Biochemist: How does our starting minibinder sit on its target, a metallopeptidase family protein from Actinomycetes?

Target: MRPPLPPIDTRVERFDIAVGAAAEFLRSAWAELREVSFEIGIMPPAATDGIPRWTVLREEKRIILYRIPIERLGHPHHDDDLHRRMMIEGAVFRAAAEYLDRDPWDLGPERFRYF

Starting binder: ETLFELLREVKKKHPDSEFVEDVLNEGESAFSPGDKANIKAMLMEELKELGDDYFIARAEAVPN

This is the structural model for those sequences.
């Protein structure tokens, strides 16, 4: 028997937790991010060349992560909770790297992950 | 038929679709017309993954 979908409020809560944890780590590691608002949106405005998973509003010090595209476009088939969390955190890191104009690898090098 | 009327019917046949559930949970008023174009495009991809030719045809008939 295939397991049923987790309740919708649990899935939303897990998304929020993953974004918050990644944002908290990034703010502690990068002074330029301490004033940045990591916001959660549902769906980006329409675009003719694709559906973005995040928007960086540098002048406003805002990063908006779009929940539906991140969960759907990064995982065309449903994955387990660990892979979902890794994909969500990866999106946050890539959005932050865009804000900083840096390579995503600079934000989360393997050395920091072992502390 | 509006996009959201269709989404509600898709939900009945495919209760396991996280995408359809997420969109319906936010409600139609949460989305601009531009957002609805994105929702329609993503619904088409979801229905193709589900292999549901009946709902694919209905979704193609929904105005953008």
């Amino acid at each position: 028997m295939r397991p049923p979908l987790p309740p919708i409020d649990t899935r939303v809560e897990r998304f929020d937790i993953a974004v918050g944890a990644a944002a908290e780590f990034l703010r502690s590691a990068w002074a330029e991010l301490r004033e940045v608002s990591f916001e959660i949106g549902i769906m980006p405005p329409a675009a003719t060349d694709g559906i973005p998973r995040w928007t960086v509003l540098r002048e406003e010090k805002r990063i908006i992560l779009y929940r539906i595209p991140i969960e759907r476009l990064g995982h065309p088939h449903h994955d387990d909770d660990l892979h979902r969390r890794m994909m969500i955190e990866g999106a946050v890191f890539r959005a932050a790297a865009e804000y900083l104009d840096r390579d995503p690898w600079d934000l989360g090098p393997e050395r920091f992950r072992y502390f | 038929e509006t996009l959201f009327e269709l989404l509600r019917e898709v939900k009945k046949k495919h209760p396991d679709s996280e995408f359809v559930e997420d969109v319906l949970n936010e409600g139609e008023s949460a989305f601009s017309p531009g957002d609805k174009a994105n929702i329609k495009a993503m619904l088409m991809e979801e229905l193709k993954e589900l292999g549901d030719d009946y709902f694919i045809a209905r979704a193609e008939a929904v105005p953008n």

Structural biologist: Binder helix 2 presents Glu18, Glu21, Asp22 and Glu26 to target Arg11, Arg67 and Arg84. Binder Phe19, Phe31 and Met42 cover a hydrophobic patch around target Met43 and Ile68, while helix 3 meets the target loop carrying Pro44 and Pro45. All structures and changes in binding here come from computation, not measurement.

Biochemist: What does the binder edit Asn25→Glu do?

Structural biologist: Asn25, in helix 2, rests against target Ile8. Predicted binding is essentially unchanged, so the start remains the current lead. Glutamate keeps that contact, and its charge apparently adds little.

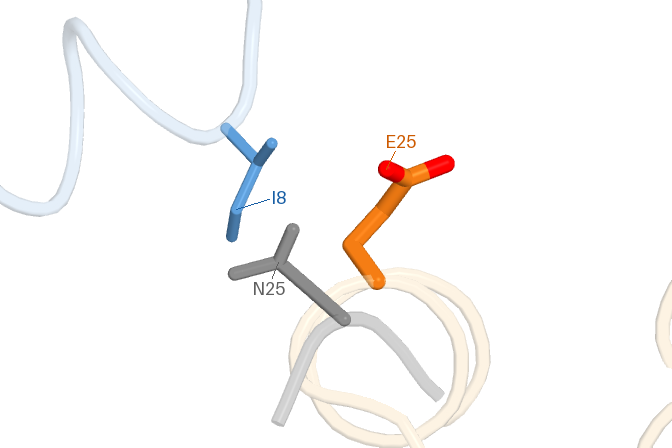
Asn25→Glu beside target Ile8, with the old side chain gray, the new one orange and target residues blue. In every panel, a dashed line is a polar contact in that particular model; only those that persist from model to model count as bonds in the text.

Biochemist: And Gly34→Ser, in helix 3?

Structural biologist: Gly34 only grazes target Ala46. This design ranks higher and becomes the current lead. Serine brushes both Pro45 and Ala46 of the target, and may also steady the helix by being less flexible than glycine.

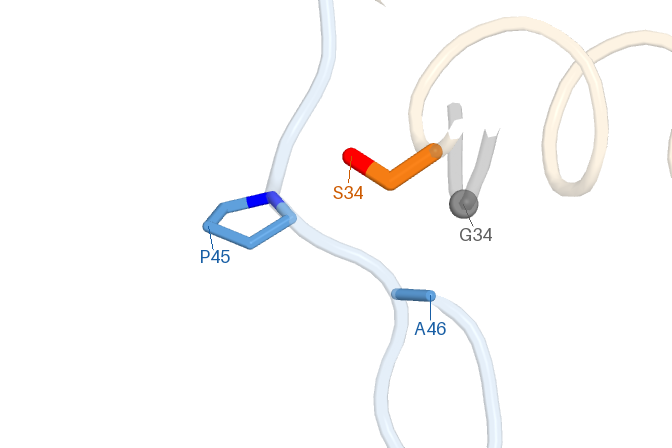
Gly34→Ser beside target Pro45 and Ala46.

Biochemist: What about Glu18→Thr + Asp35→Tyr + Asn38→Lys?

Structural biologist: Glu18 forms a salt bridge with target Arg84. Asp35 and Asn38 touch target Met43, and Asn38 hydrogen-bonds to the target loop's backbone. The design ranks far lower, with no reliable placement on the target. Lost polar contacts or crowding could be responsible.

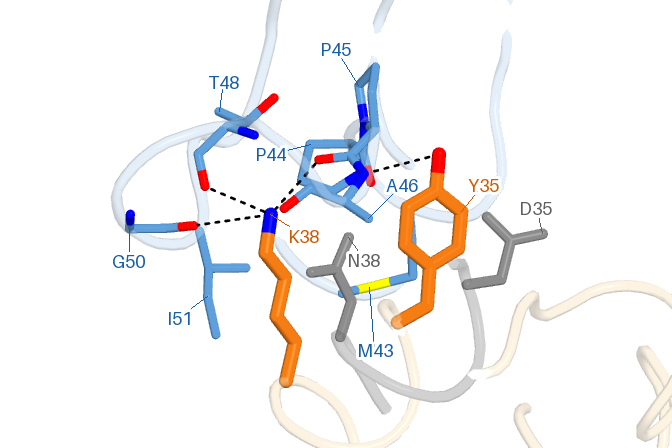
Asn38→Lys + Asp35→Tyr near target Met43, Pro44 and Ile51.

Biochemist: How does Phe31→Ala + Ile39→Thr + Met42→Tyr fare?

Structural biologist: Loop residue Phe31 covers target Ile42 and Met43, Ile39 skims the latter, and Met42 nestles among target Met43, Ile51 and Ile68. Predicted binding is greatly reduced, and the binding mode is uncertain. Together, the edits probably spoil the hydrophobic fit.

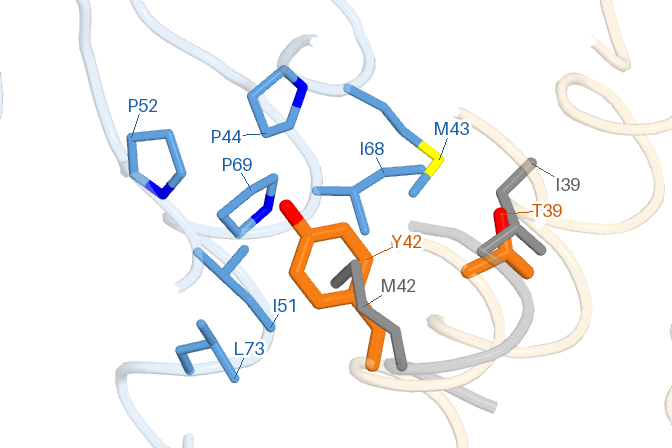
Met42→Tyr + Ile39→Thr near target Met43, Ile51 and Ile68.

Biochemist: And Ala30→Ile + Phe31→Ile + Glu46→Gln?

Structural biologist: Ala30 has no lasting contact, Phe31 lies on the hydrophobic patch, and Glu46 pairs with target Arg72. This ranks worse, without a trustworthy pose. Losing the aromatic ring or the charge may matter.

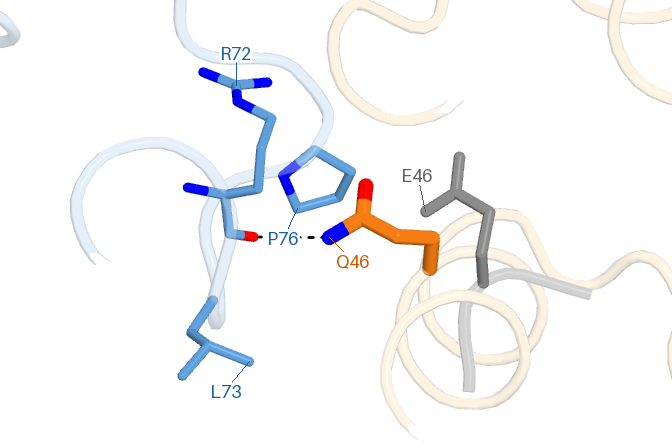
Glu46→Gln near target Arg72, Leu73 and Pro76.

Biochemist: What happens with Val23→Trp?

Structural biologist: Val23, in helix 2, lightly touches target Ile68. The design ranks much lower and cannot be placed confidently. Tryptophan is probably too bulky for that space.

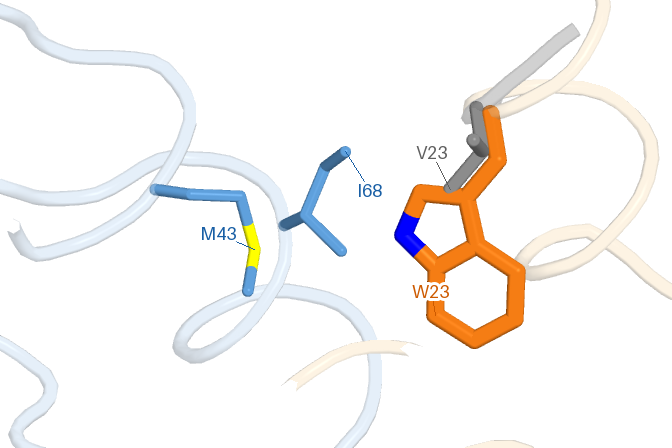
Val23→Trp near target Met43 and Ile68.

Biochemist: And Asp35→Ser?

Structural biologist: Asp35 lies against target Met43. Predicted binding is greatly improved, so Ser35 joins Ser34 in the current lead. Serine keeps the contact, while binder Ser34 and Asn38 gain hydrogen bonds to the target backbone at Ala46 and Pro45, respectively. Removing a negative charge near backbone carbonyls plausibly lets the helix settle against the loop.

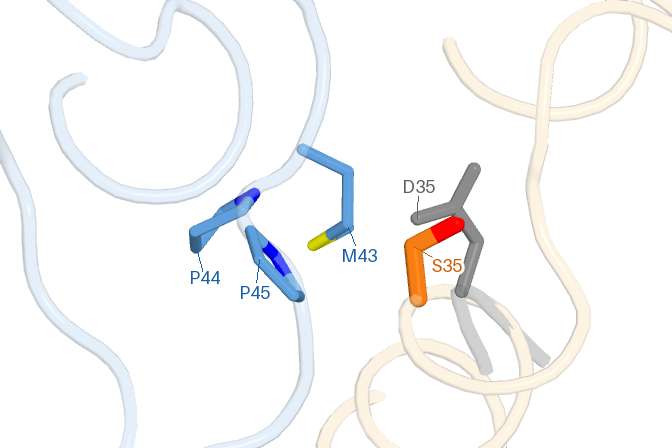
Asp35→Ser beside target Met43, Pro44 and Pro45.

Biochemist: What does Phe19→Tyr do?

Structural biologist: Phe19 leans on target Ile68 and Arg72. The ranking hardly moves, and the current lead stays. Tyrosine keeps both contacts, suggesting either ring serves. Elsewhere, binder Ile39 gains packing and Ser34 loses a hydrogen bond.

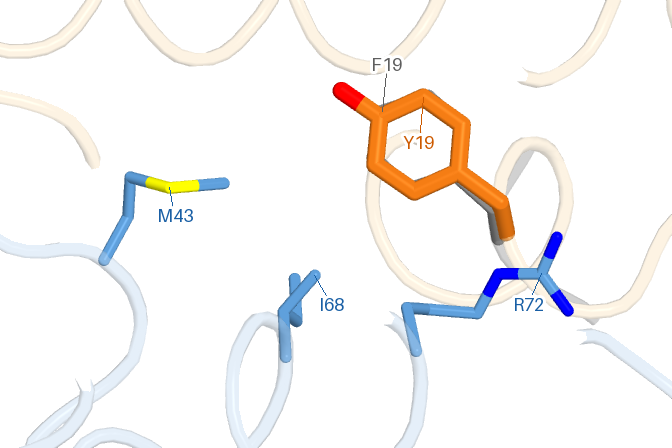
Phe19→Tyr near target Met43, Ile68 and Arg72.

Biochemist: How about Asp22→Tyr + Phe31→Ile + Asn38→Leu?

Structural biologist: Asp22 bridges target Arg11 and Arg67, Phe31 covers the hydrophobic patch, and Asn38 bonds to the target loop. This ranks far worse, with no dependable pose. Three parts of the interface change at once, so no single edit can be blamed.

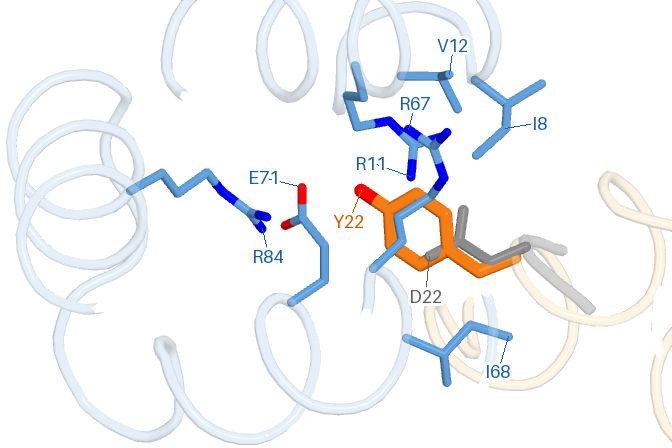
Asp22→Tyr among target Arg11, Arg67, Ile68 and Glu71.

Biochemist: And Asn38→Val alone?

Structural biologist: Asn38 touches target Met43 and Ile51 and hydrogen-bonds to the backbone of target Pro44 and Pro45. Predicted binding is reduced. Valine keeps the packing but cannot make those bonds, and new ones from binder Ser34 and Ser35 apparently fail to compensate.

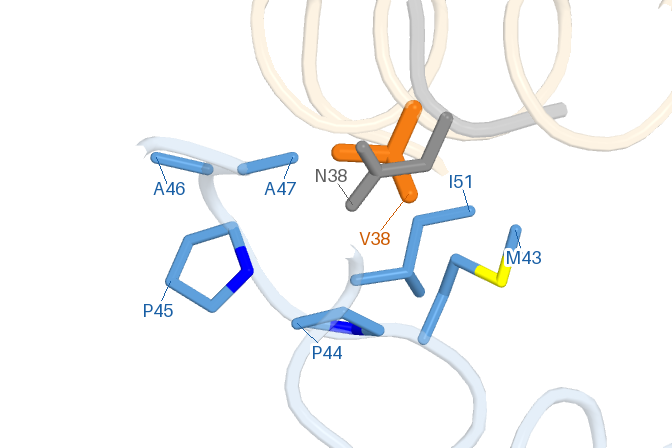
Asn38→Val beside target Met43, Pro44, Pro45 and Ile51.

Biochemist: What about Asn38→Ser?

Structural biologist: It replaces the same loop-binding amide, and the design ranks below the current lead. Serine retains only the contact with target Met43. Polarity alone seems insufficient: asparagine probably has the reach to both pack and hydrogen-bond.

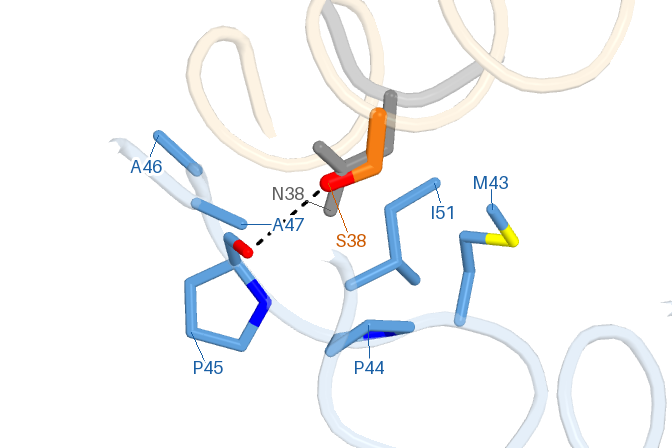
Asn38→Ser beside target Met43, Pro44, Pro45 and Ile51.

Biochemist: What comes of Glu18→Asp + Asp22→Leu + Glu26→Gln?

Structural biologist: These acids pair with target Arg11, Arg67 and Arg84. The design ranks much worse. Asp18 keeps its salt bridges, but Leu22 and Gln26 offer only packing. Target Arg67 loses both acidic partners, a likely cause, though the edits are not separated.

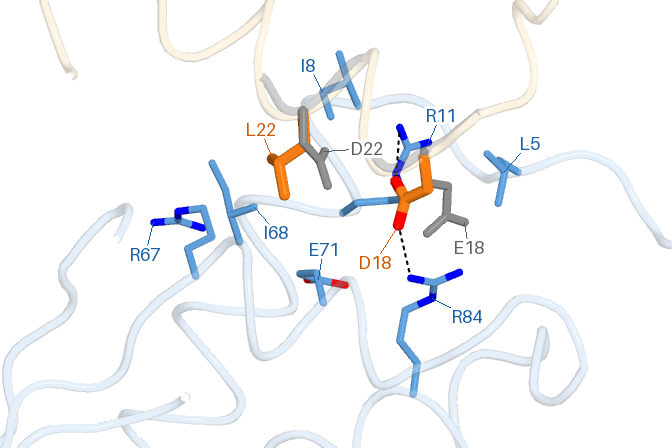
Asp22→Leu + Glu18→Asp near target Arg11, Arg67 and Arg84.

Biochemist: And Phe19→Lys?

Structural biologist: The ring sits against target Ile68 and Arg72. Predicted binding is sharply reduced, and no convincing pose emerges. Lysine likely sacrifices hydrophobic packing while bringing positive charge beside an arginine.

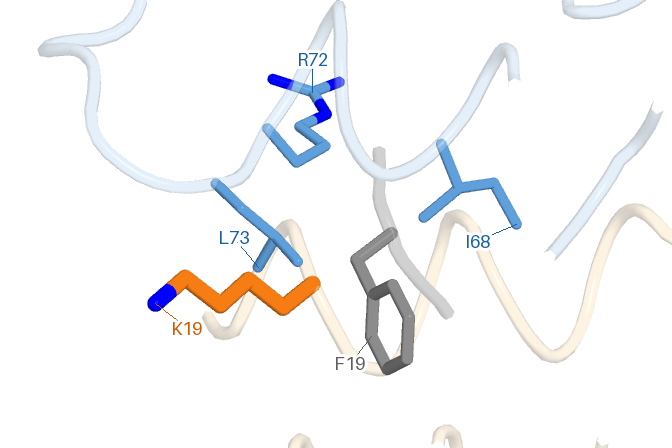
Phe19→Lys near target Ile68, Arg72 and Leu73.

Biochemist: How does Phe19→Leu + Ser34→Glu + Asn38→Ser do?

Structural biologist: Phe19 contacts target Ile68 and Arg72, while Ser34 and Asn38 bond to the target loop. It ranks lower. Leu19 loses target Ile68, and Glu34 loses the hydrogen bonds to target Ala46, although Ser38 bonds to the loop here. Asn38→Ser already ranks lower alone, so the other edits' share is unclear.

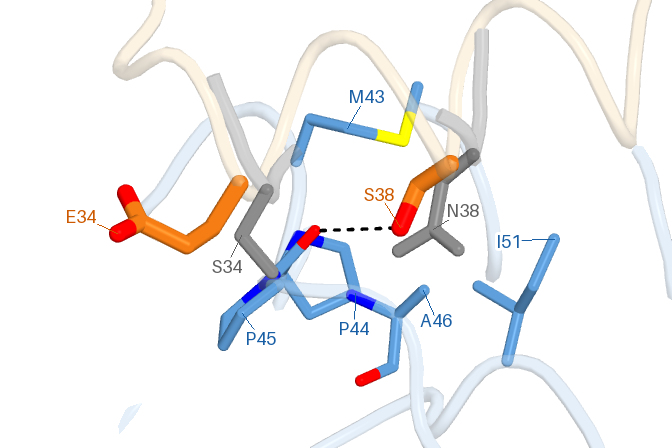
Asn38→Ser + Ser34→Glu along target Met43, Pro44, Pro45 and Ala46.

Biochemist: And Ala37→Ile + Ile39→Val + Leu50→Arg?

Structural biologist: All lie in helix 3. Ala37 grazes target Ala46, Ile39 grazes target Met43, and Leu50 has no consistent contact. The design ranks better, and all three edits enter the current lead. Ile37 and Val39 now pack against those same partners, while Arg50 still lacks one. A snugger fit to the loop may explain the gain, but no edit is isolated.

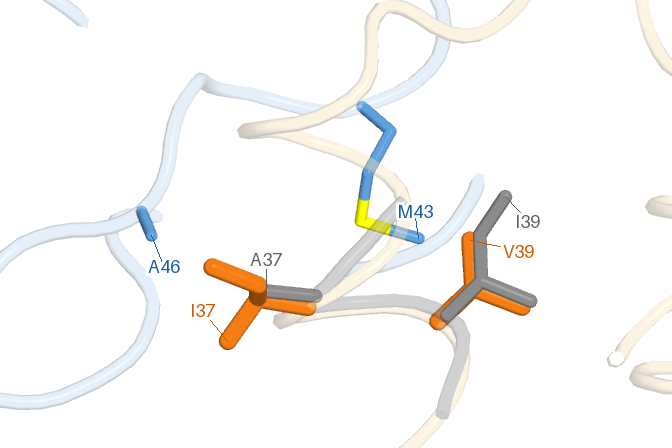
Ile39→Val + Ala37→Ile beside target Met43 and Ala46.

Biochemist: What about Pro15→Thr + Phe19→Asn + Ser34→Phe?

Structural biologist: Loop residue Pro15 skims target Leu5, Phe19 meets target Ile68 and Arg72, and Ser34 bonds to target Ala46. This ranks far lower, with its placement unresolved. Removing one ring from the hydrophobic patch and forcing another against the target loop could both hurt.

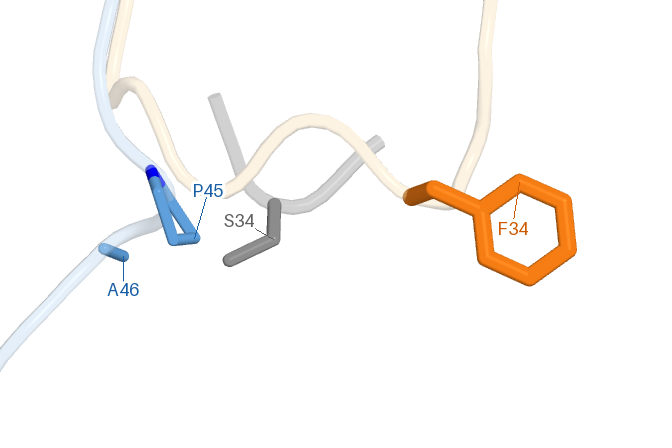
Ser34→Phe, laid onto the earlier design's pose, beside target Pro45 and Ala46.

Biochemist: And Ala59→Leu?

Structural biologist: Ala59, in helix 4, makes no sustained contact with the target. Predicted binding is about the same, and the edit is not kept. Leucine makes none either, which probably explains why.

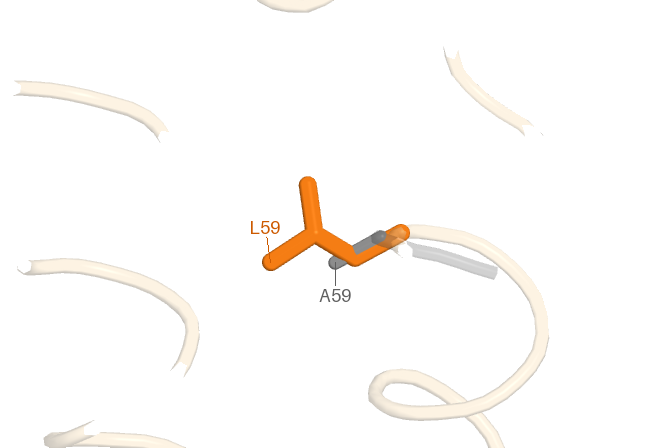
Ala59→Leu, with no target residue close enough to draw.

Biochemist: Which design is best overall?

Structural biologist: The one carrying Gly34→Ser + Asp35→Ser + Ala37→Ile + Ile39→Val + Leu50→Arg. It ranks far higher than the start, with a confidently predicted interface.

Its sequence: ETLFELLREVKKKHPDSEFVEDVLNEGESAFSPSSKINVKAMLMEELKERGDDYFIARAEAVPN

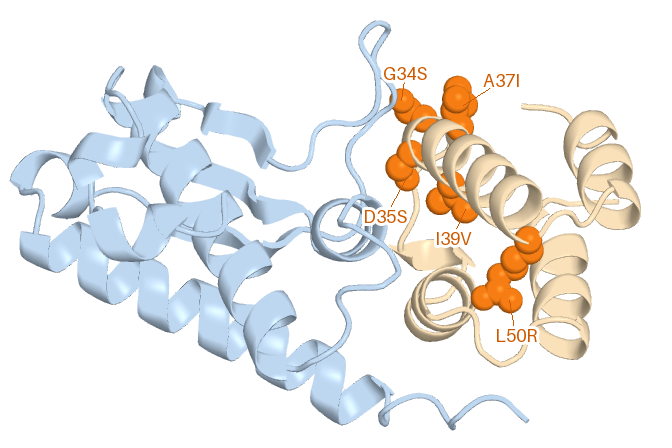
The whole final complex, with the target pale blue, the binder pale orange and side chains that differ from the start as orange spheres.

Biochemist: So what does this target want from a binder?

Structural biologist: The predictions favor acids facing its arginines: binder Glu18, Glu21, Asp22 and Glu26 toward target Arg11, Arg67 and Arg84, and binder Glu46 toward target Arg72. They also favor hydrophobic cover for target Met43 and Ile68, from an aromatic ring at binder position 19 together with Phe31 and Met42. Apart from position 19, that evidence comes from modelled contacts and combined edits.

Against the target loop from Met43 to Ala46, they favor small, neutral serines at binder positions 34 and 35, and asparagine at 38 to hydrogen-bond with the backbone, probably helped by aliphatic packing at 37 and 39. They disfavor lysine at 19, tryptophan's bulk at 23, aspartate at 35, shortening Asn38 to valine or serine, and combinations that strip acids from helix 2.